Biochemist: The target is a CENP-V/GFA domain-containing protein from Pseudomonadota: MEARCQCGQLSARLPGPSAVVIACHCSDCQRRSGAPFGVLAYYPEDRVGITGEATRYVRPTATGGTFETFFCPRCGSTVYARAGKHPTSIGIAVGAICDPTYPAPVRSVWEQSRHDWVVIPEPAQHFPQGRS

The starting antibody Fv, numbered sequentially along each chain, is: VH: EVKLVESGGGLVKLGGSLKLSCAASGFTFSHYHMSWVRQTPEKRLELVAAIYPGGDYAYYPDTVKGLFTISRDNAKNTLYLQMSRLKSEDTALYYCTRLDPDIEYGIWIDYWGQGTSVTVSS VL: DIVLTQSTSSLSASLGDRVTITCRASQDISKYLSWYQQRPDGTVKLLIYYASNLHSGVPSRFSGSGSGTDYSLTITNLEQEDIATYFCQQNYDQLALTFGGGTKLEIK

A model of the two together, with the target as the first chain:
């Protein structure tokens, strides 16, 4: 299974679908994805093989750690992300997998910023903010 | 309190079929991945199937792929395992299990049922 | 598949003792390892997840440690209720879970 940017030069080799798929409606995830919400699938970092060149963007989080996004410098697509407080985990942009059969989110977080017309279906758990 | 109660086990002939059920209570069933784990007569534990909360995605190890089918009915809080073309090596105690997903720690079994016994005889 | 080896299949100890049960993975599993207790009646309970995190309601005399390929479960001040078989389980492969062969603990 592969996630890749639009032009294909930045890619991630994945061991299969993730059991931990999170939809996030916070303003940073909306701006990062360019969509009304972002969706990341989480894997153990060393199970994912990254190939190609990425530009890294780093921002602080509300909890005092960092959040890093990695996007293709040629075509602009975000492929993966890392949170400083989860150093052994890597988040893969579900849009970069581009597989309509990929498992649905298990959680929908920061729903206090969710657009009224966006619905994340059951059975996902819904949270006004983070899980805790 | 989380409760998982398996049923449907019993004696079945080689090549036969059997459907196991697991009634879940004490939690929001539809929010969790579920799985079946069996314990062989040699006391080894083996995952035989896992299913995502929506029921539209399942994992099977190669040993049972194409033979067993996991399914769930979220309206009835029930997990199922359909077993077909049963072999002697399918004799085991079958546990219903709940899985807890976490961004940092992955996904693991946090609760087990009591098990239902399946014996495949010639 | 990730193979987990519990080299000791059976262990005898006295009440009040400290015991250590080991689990070795066929590859680095980055602490994605859980420990389960199976009592003689077949009841199975989670003890430890992510190598060292104690599950809610588990007595503090249980502890887990390890990294890479080598992991252990330590039980201090053994009690009669600790008579059980202990299994390690990896979740490094997420839903492709595999288990160790088990270590049966008996109290003299």
């Amino acid at each position: 299974m592969e996630a890749r940017c639009q032009c294909g030069q930045l890619s991630a080799r994945l061991p299969g679908p993730s059991a931990v798929v999170i939809a996030c409606h916070c303003s940073d995830c909306q701006r990062r994805s360019g969509a009304p919400f972002g969706v990341l699938a989480y894997y153990p970092e060393d199970r994912v093989g990254i190939t190609g060149e990425a530009t890294r963007y780093v921002r602080p989080t509300a909890t005092g750690g960092t959040f890093e996004t990695f996007f293709c410098p040629r075509c602009g697509s975000t492929v993966y992300a890392r949170a400083g407080k989860h150093p052994t985990s890597i988040g893969i942009a579900v849009g970069a997998i581009c597989d309509p059969t990929y498992p649905a989110p298990v959680r929908s977080v920061w729903e206090q910023s969710r657009h009224d017309w966006v619905v994340i279906p059951e059975p996902a758990q819904h949270f006004p903010q983070g899980r805790s | 309190e989380v409760k998982l109660v398996e049923s449907g086990g019993g004696l079945v002939k080689l090549g036969g079929s059997l459907k196991l059920s697991c009634a879940a209570s004490g939690f929001t069933f539809s929010h969790y991945h579920m799985s079946w784990v069996r314990q062989t007569p040699e006391k080894r534990l083996e995952l035989v199937a896992a299913i995502y909360p929506g029921g539209d995605y399942a994992y099977y190890p190669d040993t049972v792929k194409g033979l067993f089918t996991i399914s769930r009915d979220n309206a009835k809080n029930t997990l199922y395992l359909q077993m077909s073309r049963l072999k002697s090596e399918d004799t085991a105690l079958y546990y219903c299990t709940r899985l807890d997903p976490d961004i940092e720690y992955g996904i693991w079994i946090d609760y087990w049922g009591q098990g239902t016994s399946v014996t495949v005889s010639s | 598949d990730i193979v987990l080896t519990q080299s000791t299949s059976s262990l005898s100890a006295s009440l009040g003792d400290r015991v250590t049960i080991t689990c070795r993975a066929s590859q680095d599993i980055s602490k994605y390892l859980s420990w389960y207790q199976q009592r003689p009646d077949g009841t199975v309970k989670l003890l430890i997840y992510y190598a060292s995190n104690l599950h809610s309601g588990v007595p503090s005399r249980f502890s887990g440690s390890g990294s890479g390929t080598d992991y252990s479960l330590t039980i201090t001040n053994l009690e009669q209720e600790d008579i059980a078989t202990y299994f390690c389980q990896q979740n490094y492969d997420q839903l492709a879970l595999t288990f160790g062969g088990g270590t049966k603990l008996e109290i003299k």

None of these binders has been made or tested; structures and outcomes alike are computed.

Heavy-chain Ser30 grazes target Pro123, and heavy-chain Tyr57 rests on target Pro17 and Pro103. Are S30D and Y57R together likely to harm binding?

Structural biologist: No, they are predicted to be neutral, so the starting design remains the running best. Asp30 packs against target Pro123 but nears the negative Glu122. Arg57 keeps target Pro103, loses Pro17 and hydrogen-bonds to the Thr101 backbone. Gains and costs may cancel.

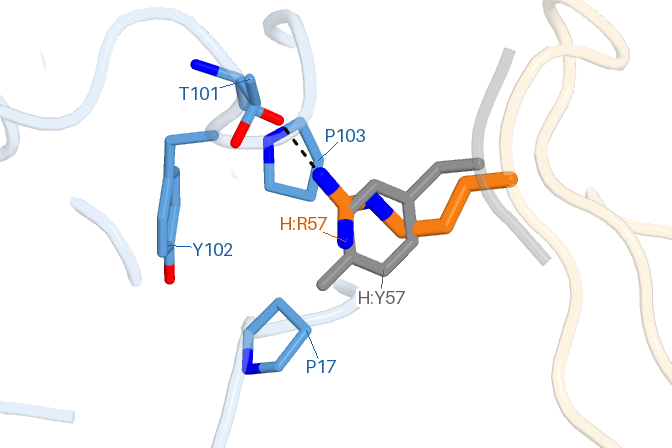
Heavy-chain Y57R, with the old side chain gray, the new one orange, and target Pro17, Thr101 and Pro103 blue. In every panel, a dashed line is a polar contact in that particular model; the description keeps to bonds found in a majority of the models.

Biochemist: Heavy-chain His31 and Ile107 touch target Gln125 and Ala19, respectively. Light-chain Tyr92 lies against target Pro44, Asp46 and Arg47, hydrogen-bonding to Asp46. If we make H31N, I107L and Y92F, do we lose affinity?

Structural biologist: Yes, predicted affinity falls. All three keep their packing partners, but Phe92 trades the bond to target Asp46 for a backbone bond to Arg47, and light-chain Leu95 loses target Ala19. The missing hydroxyl may matter, though it isn't isolated here.

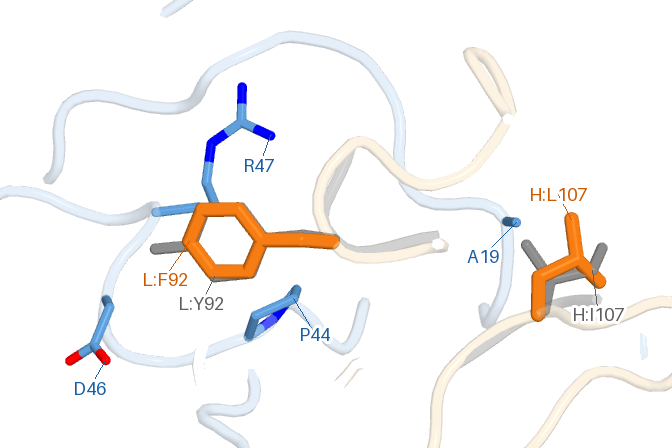
Light-chain Y92F and heavy-chain I107L with target Ala19, Pro44, Asp46 and Arg47.

Biochemist: Heavy-chain Tyr52 sits against target Ser18, Ala19 and Pro103 and hydrogen-bonds to the Ser18 backbone. Would Y52F be worth keeping?

Structural biologist: Not especially; modelled binding barely changes, so tyrosine stays. Phenylalanine loses the hydrogen bond but preserves the packing, suggesting that this hydroxyl contributes little.

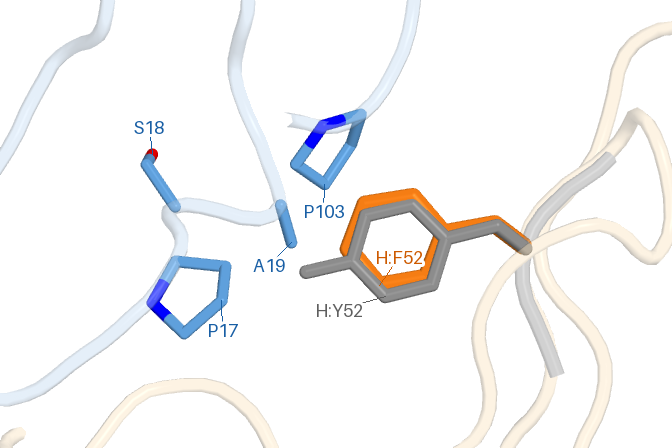
Heavy-chain Y52F with target Ser18, Ala19 and Pro103.

Biochemist: Heavy-chain Asp102 forms a salt bridge with target Arg131. Light-chain Tyr32 touches target Pro44, and light-chain Gln94 hydrogen-bonds to target Ser18 and the Ala19 and Tyr42 backbones. What would you expect D102I, Y32V and Q94E to do to binding?

Structural biologist: Weaken it greatly, by prediction, with no reliable bound structure. Isoleucine cannot form the salt bridge, valine lacks the ring, and glutamate cannot donate hydrogen bonds as glutamine does. Any of these could contribute.

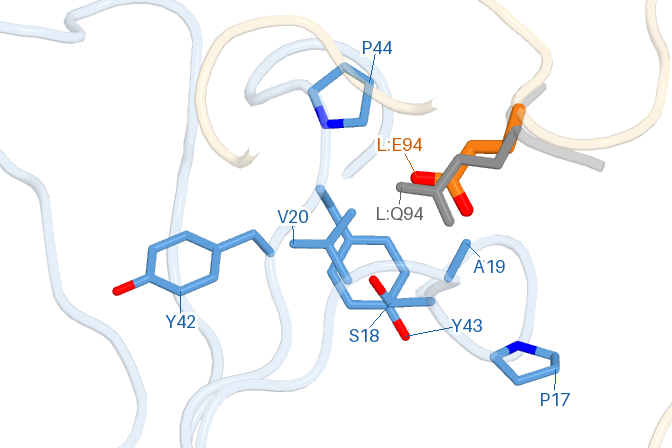
Light-chain Q94E with target Ser18, Ala19 and Tyr42.

Biochemist: Back at heavy-chain Tyr52, on target Ser18, Ala19 and Pro103, is Y52I likely to be harmful?

Structural biologist: Yes, the predicted harm is large, and the antibody's placement becomes uncertain. Since phenylalanine is tolerated, this site probably needs a flat aromatic ring, which a branched hydrophobic side chain cannot mimic.

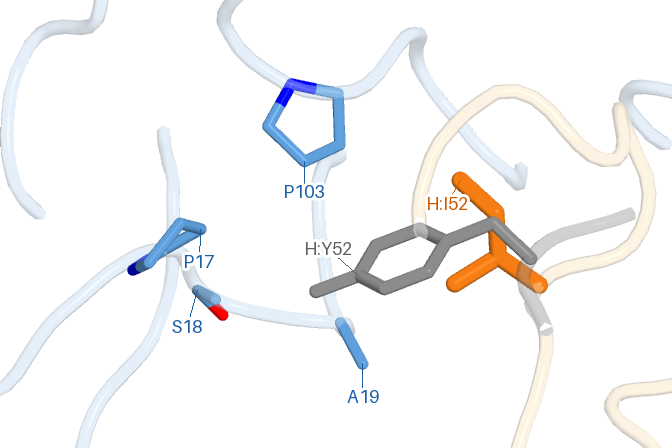
Heavy-chain Y52I with target Ser18, Ala19 and Pro103.

Biochemist: Heavy-chain His33 touches target Ala19 and hydrogen-bonds to its backbone. If we combine H33K with heavy-chain D102M and light-chain Y92F, altering the partners of target Arg131 and Asp46, do we lose affinity?

Structural biologist: Yes, computed affinity falls sharply, leaving no trustworthy contacts to read. Lysine may put charge in a largely nonpolar spot, while the other mutations remove a carboxylate and a hydroxyl. Their effects can't be separated.

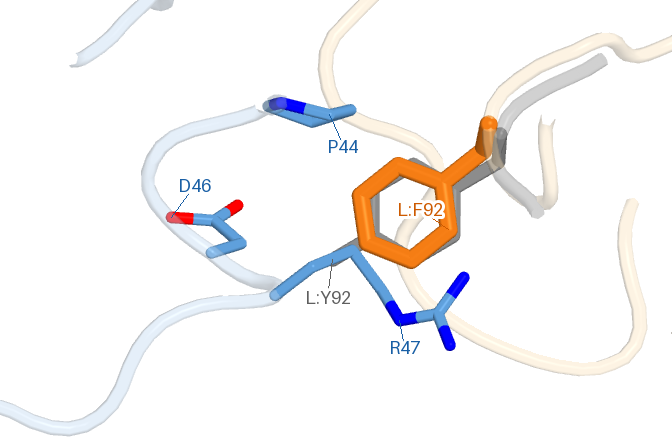
Light-chain Y92F with target Pro44, Asp46 and Arg47.

Biochemist: Heavy-chain Ile103 nestles against target Ile22, Tyr42 and His86, its backbone bonding to Ser89. Light-chain Ser30 and Tyr92 hydrogen-bond to target Asp46. Would I103G with light-chain S30T and Y92N be worth keeping?

Structural biologist: No, predicted binding declines steeply, and no convincing complex emerges. Glycine removes a hydrophobic side chain and asparagine an aromatic ring, so lost packing is a plausible cause.

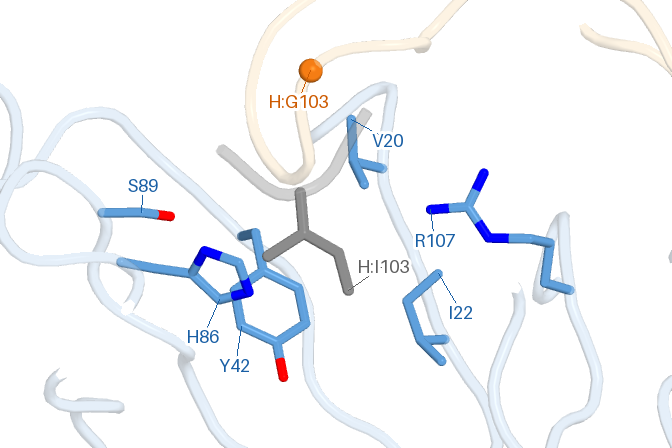
Heavy-chain I103G, overlaid on the earlier design's pose, with target Ile22, Tyr42 and His86.

Biochemist: Heavy-chain Glu104 touches and hydrogen-bonds to target His86. What would you expect from E104I?

Structural biologist: Stronger predicted binding, making this mutant the running best. Ile104 packs against target His86 without the hydrogen bond, while heavy-chain Ile103 loses that contact. Heavy-chain Tyr57 exchanges target Pro17 for a bond to the Thr101 backbone. Isoleucine may cover the histidine without the cost of stripping water from a charge.

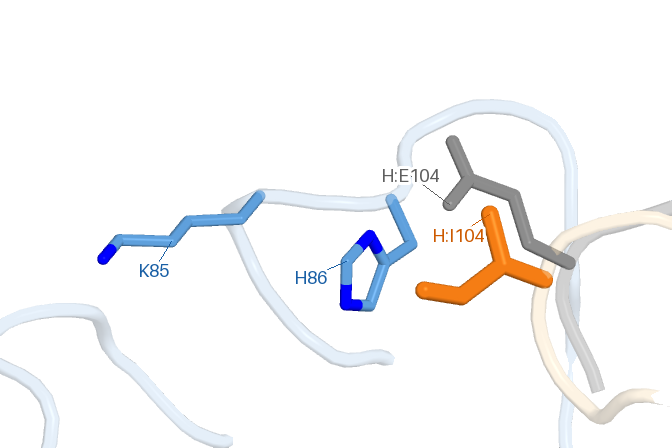
Heavy-chain E104I with target Lys85 and His86.

Biochemist: Heavy-chain His33 contacts target Ala19, and the backbone of heavy-chain Pro101 bonds to target Arg107 and Arg131. Are H33F and P101I likely to be harmful?

Structural biologist: No, they are predicted to help, and both join the running best. Phe33 gives up its hydrogen bond but spans target Ala19 and Val106, while Ile101 retains the backbone bonds. Hydrogen bonds shift elsewhere too, with heavy-chain His31 gaining target Glu122 and light-chain Ser30 losing target Asp46. Better nonpolar packing may explain the gain, but neither mutation can take sole credit.

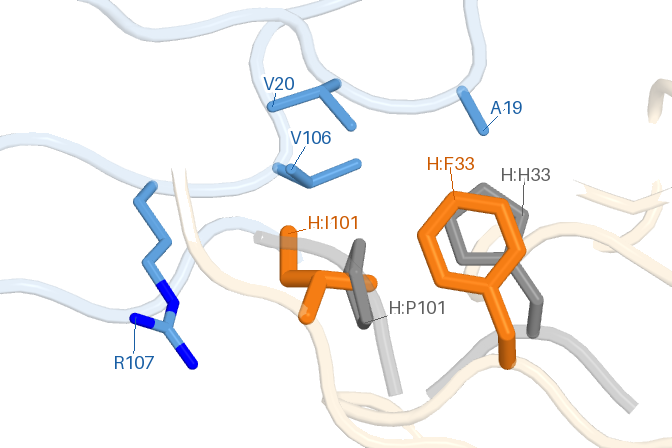
Heavy-chain P101I and H33F with target Ala19, Val106 and Arg107.

Biochemist: Heavy-chain Ser30 grazes target Pro123, light-chain Tyr32 now skims target Thr88 and Ser89, and light-chain Leu97 makes no lasting contact. If we make heavy-chain S30I with light-chain Y32M and L97I, do we lose affinity?

Structural biologist: No, predicted affinity rises, and all three are carried forward. Ile30 lies against target Glu122 and Pro123, while Met32 and Ile97 have no consistent target partner. Isoleucine may supply packing without the repulsion aspartate brings, though indirect light-chain effects remain possible.

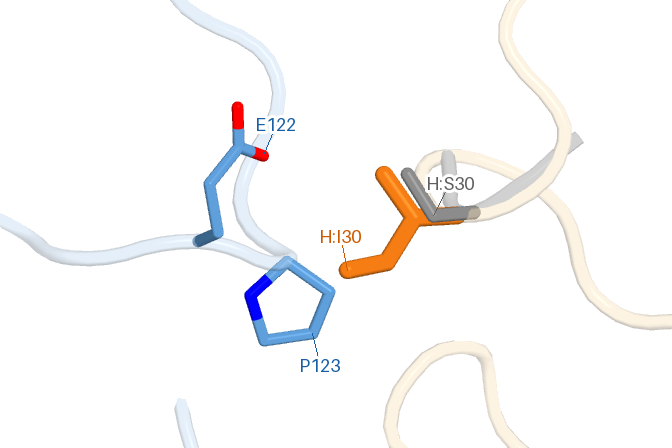
Heavy-chain S30I with target Glu122 and Pro123.

Biochemist: Heavy-chain Phe33 covers target Ala19 and Val106, and heavy-chain Asp102 now only brushes target Val20 and Arg107. Would F33A with D102L be worth keeping?

Structural biologist: No, modelled binding declines severely, with no dependable docking. Alanine probably leaves a gap. Yet every mutant replacing Asp102 fares badly, always alongside other mutations, so it may matter more than its contacts suggest.

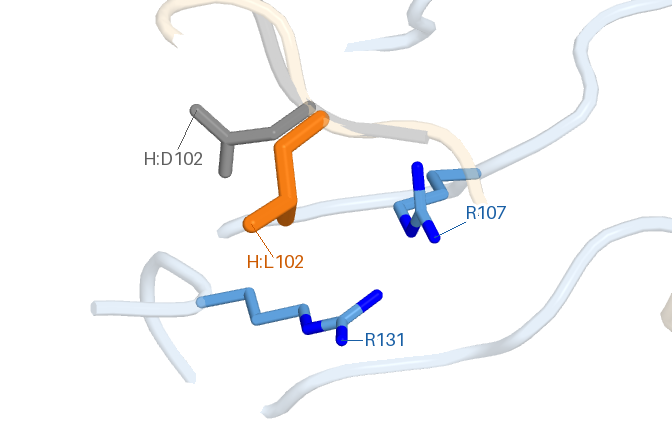
Heavy-chain D102L with target Arg107 and Arg131.

Biochemist: Heavy-chain Pro53 meets target Val106 and Pro123; heavy-chain Tyr57 touches target Pro103 and bonds to the Thr101 backbone. What should P53I and Y57T do to binding?

Structural biologist: They are expected to weaken it. Ile53 keeps proline's partners, and Thr57 still touches target Pro103 but loses the hydrogen bond. Threonine's shorter reach or the loss of proline's rigidity could be responsible.

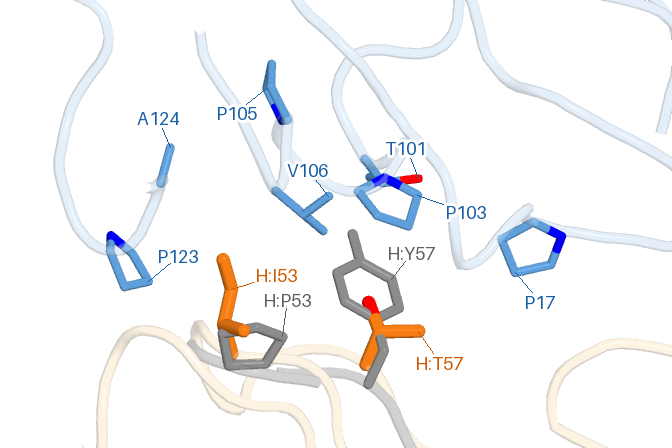
Heavy-chain P53I and Y57T with target Thr101, Pro103, Val106 and Pro123.

Biochemist: Heavy-chain Gly54 just reaches target Pro123, and light-chain Tyr50 skims target His86. Are G54V and Y50K likely to be harmful?

Structural biologist: Yes, predicted binding is weaker. Val54 settles against target Pro123, but heavy-chain Ile30 loses that contact and heavy-chain Pro53 loses target Val106. Lys50 finds no stable partner. Valine may crowd its neighbours, though the lost tyrosine could also count.

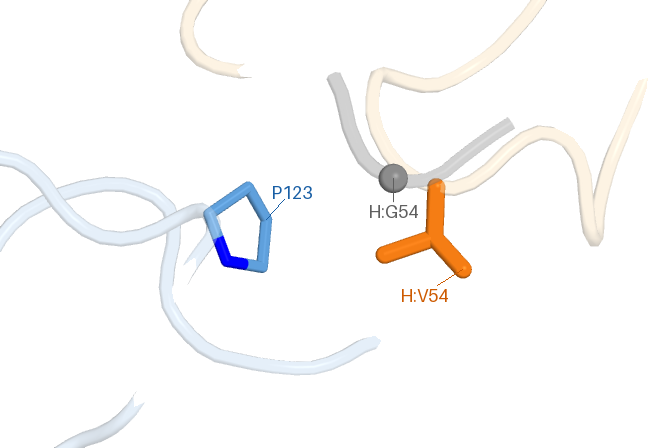
Heavy-chain G54V with target Pro123.

Biochemist: Heavy-chain His31 bonds to target Glu122 and touches Gln125, while heavy-chain Ile103 rests on target Ile22 and Tyr42. If we make H31A and I103G, do we lose affinity?

Structural biologist: Yes, computed affinity falls greatly. Ala31 holds target Gln125, adding a backbone bond, but loses Glu122. Gly103 only grazes target Val20, Ile22 and Tyr42. Uncovering that hydrophobic patch would fit both mutants containing I103G, although neither isolates it.

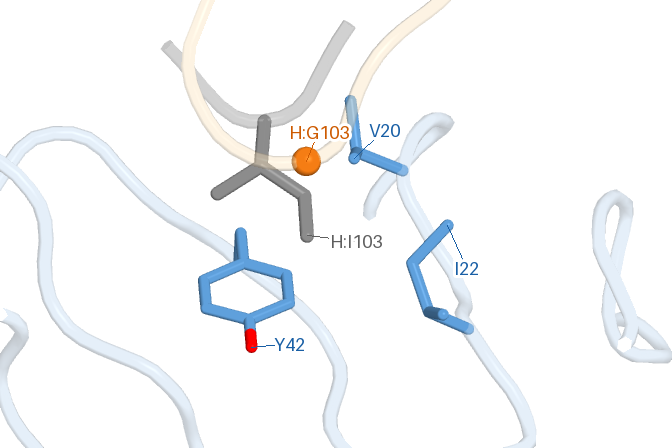
Heavy-chain I103G with target Val20, Ile22 and Tyr42.

Biochemist: Heavy-chain Tyr52 keeps its packing and now bonds to the backbones of target Ser18 and Ala19; light-chain Ser30 touches target Thr88. Would Y52K with light-chain S30D be worth keeping?

Structural biologist: No, predicted binding is far weaker, and the bound arrangement is unresolved. Losing the ring again seems a likely cause, and the aspartate might also repel target Asp46.

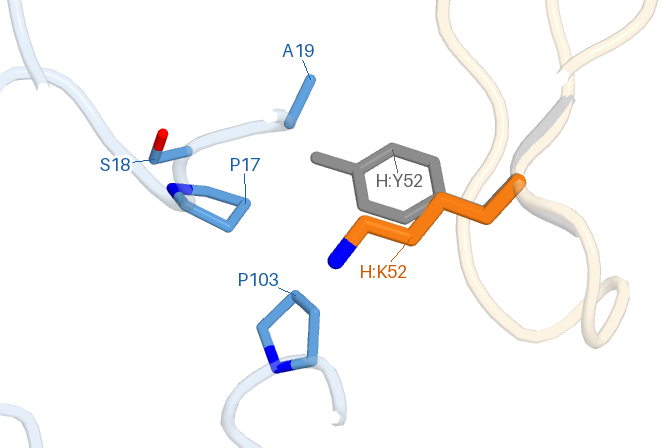
Heavy-chain Y52K, overlaid on the earlier design's pose, with target Ser18, Ala19 and Pro103.

Biochemist: Which design is best overall?

Structural biologist: The one with heavy-chain S30I, H33F, P101I and E104I plus light-chain Y32M and L97I, predicted to bind far better than the start: VH: EVKLVESGGGLVKLGGSLKLSCAASGFTFIHYFMSWVRQTPEKRLELVAAIYPGGDYAYYPDTVKGLFTISRDNAKNTLYLQMSRLKSEDTALYYCTRLDIDIIYGIWIDYWGQGTSVTVSS VL: DIVLTQSTSSLSASLGDRVTITCRASQDISKMLSWYQQRPDGTVKLLIYYASNLHSGVPSRFSGSGSGTDYSLTITNLEQEDIATYFCQQNYDQLAITFGGGTKLEIK

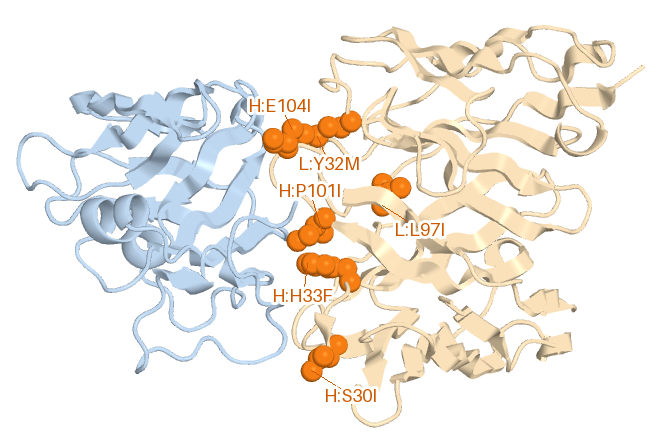
The whole final complex, target pale blue and binder pale orange, with side chains that differ from the start as orange spheres.

Biochemist: What does this target want from a binder?

Structural biologist: On the heavy chain, the predictions favor an aromatic ring at 52 against target Ser18, Ala19 and Pro103, and isoleucine over glutamate at 104 beside target His86. Less directly, combined mutations support phenylalanine at heavy-chain 33 and isoleucine at 30, 101 and 103, the last covering target Ile22 and Tyr42.

The favored design also has polar partners: heavy-chain Asp100 for target Arg107 and Arg131, and light-chain Tyr92, Asp93 and Gln94 for target Asp46, Arg47 and Ser18, respectively.

The predictions argue most clearly against losing the ring at heavy-chain 52. More tentatively, they discourage shrinking heavy-chain 33 or 103, adding bulk at 53 or 54, and replacing heavy-chain Asp102 or light-chain Tyr92.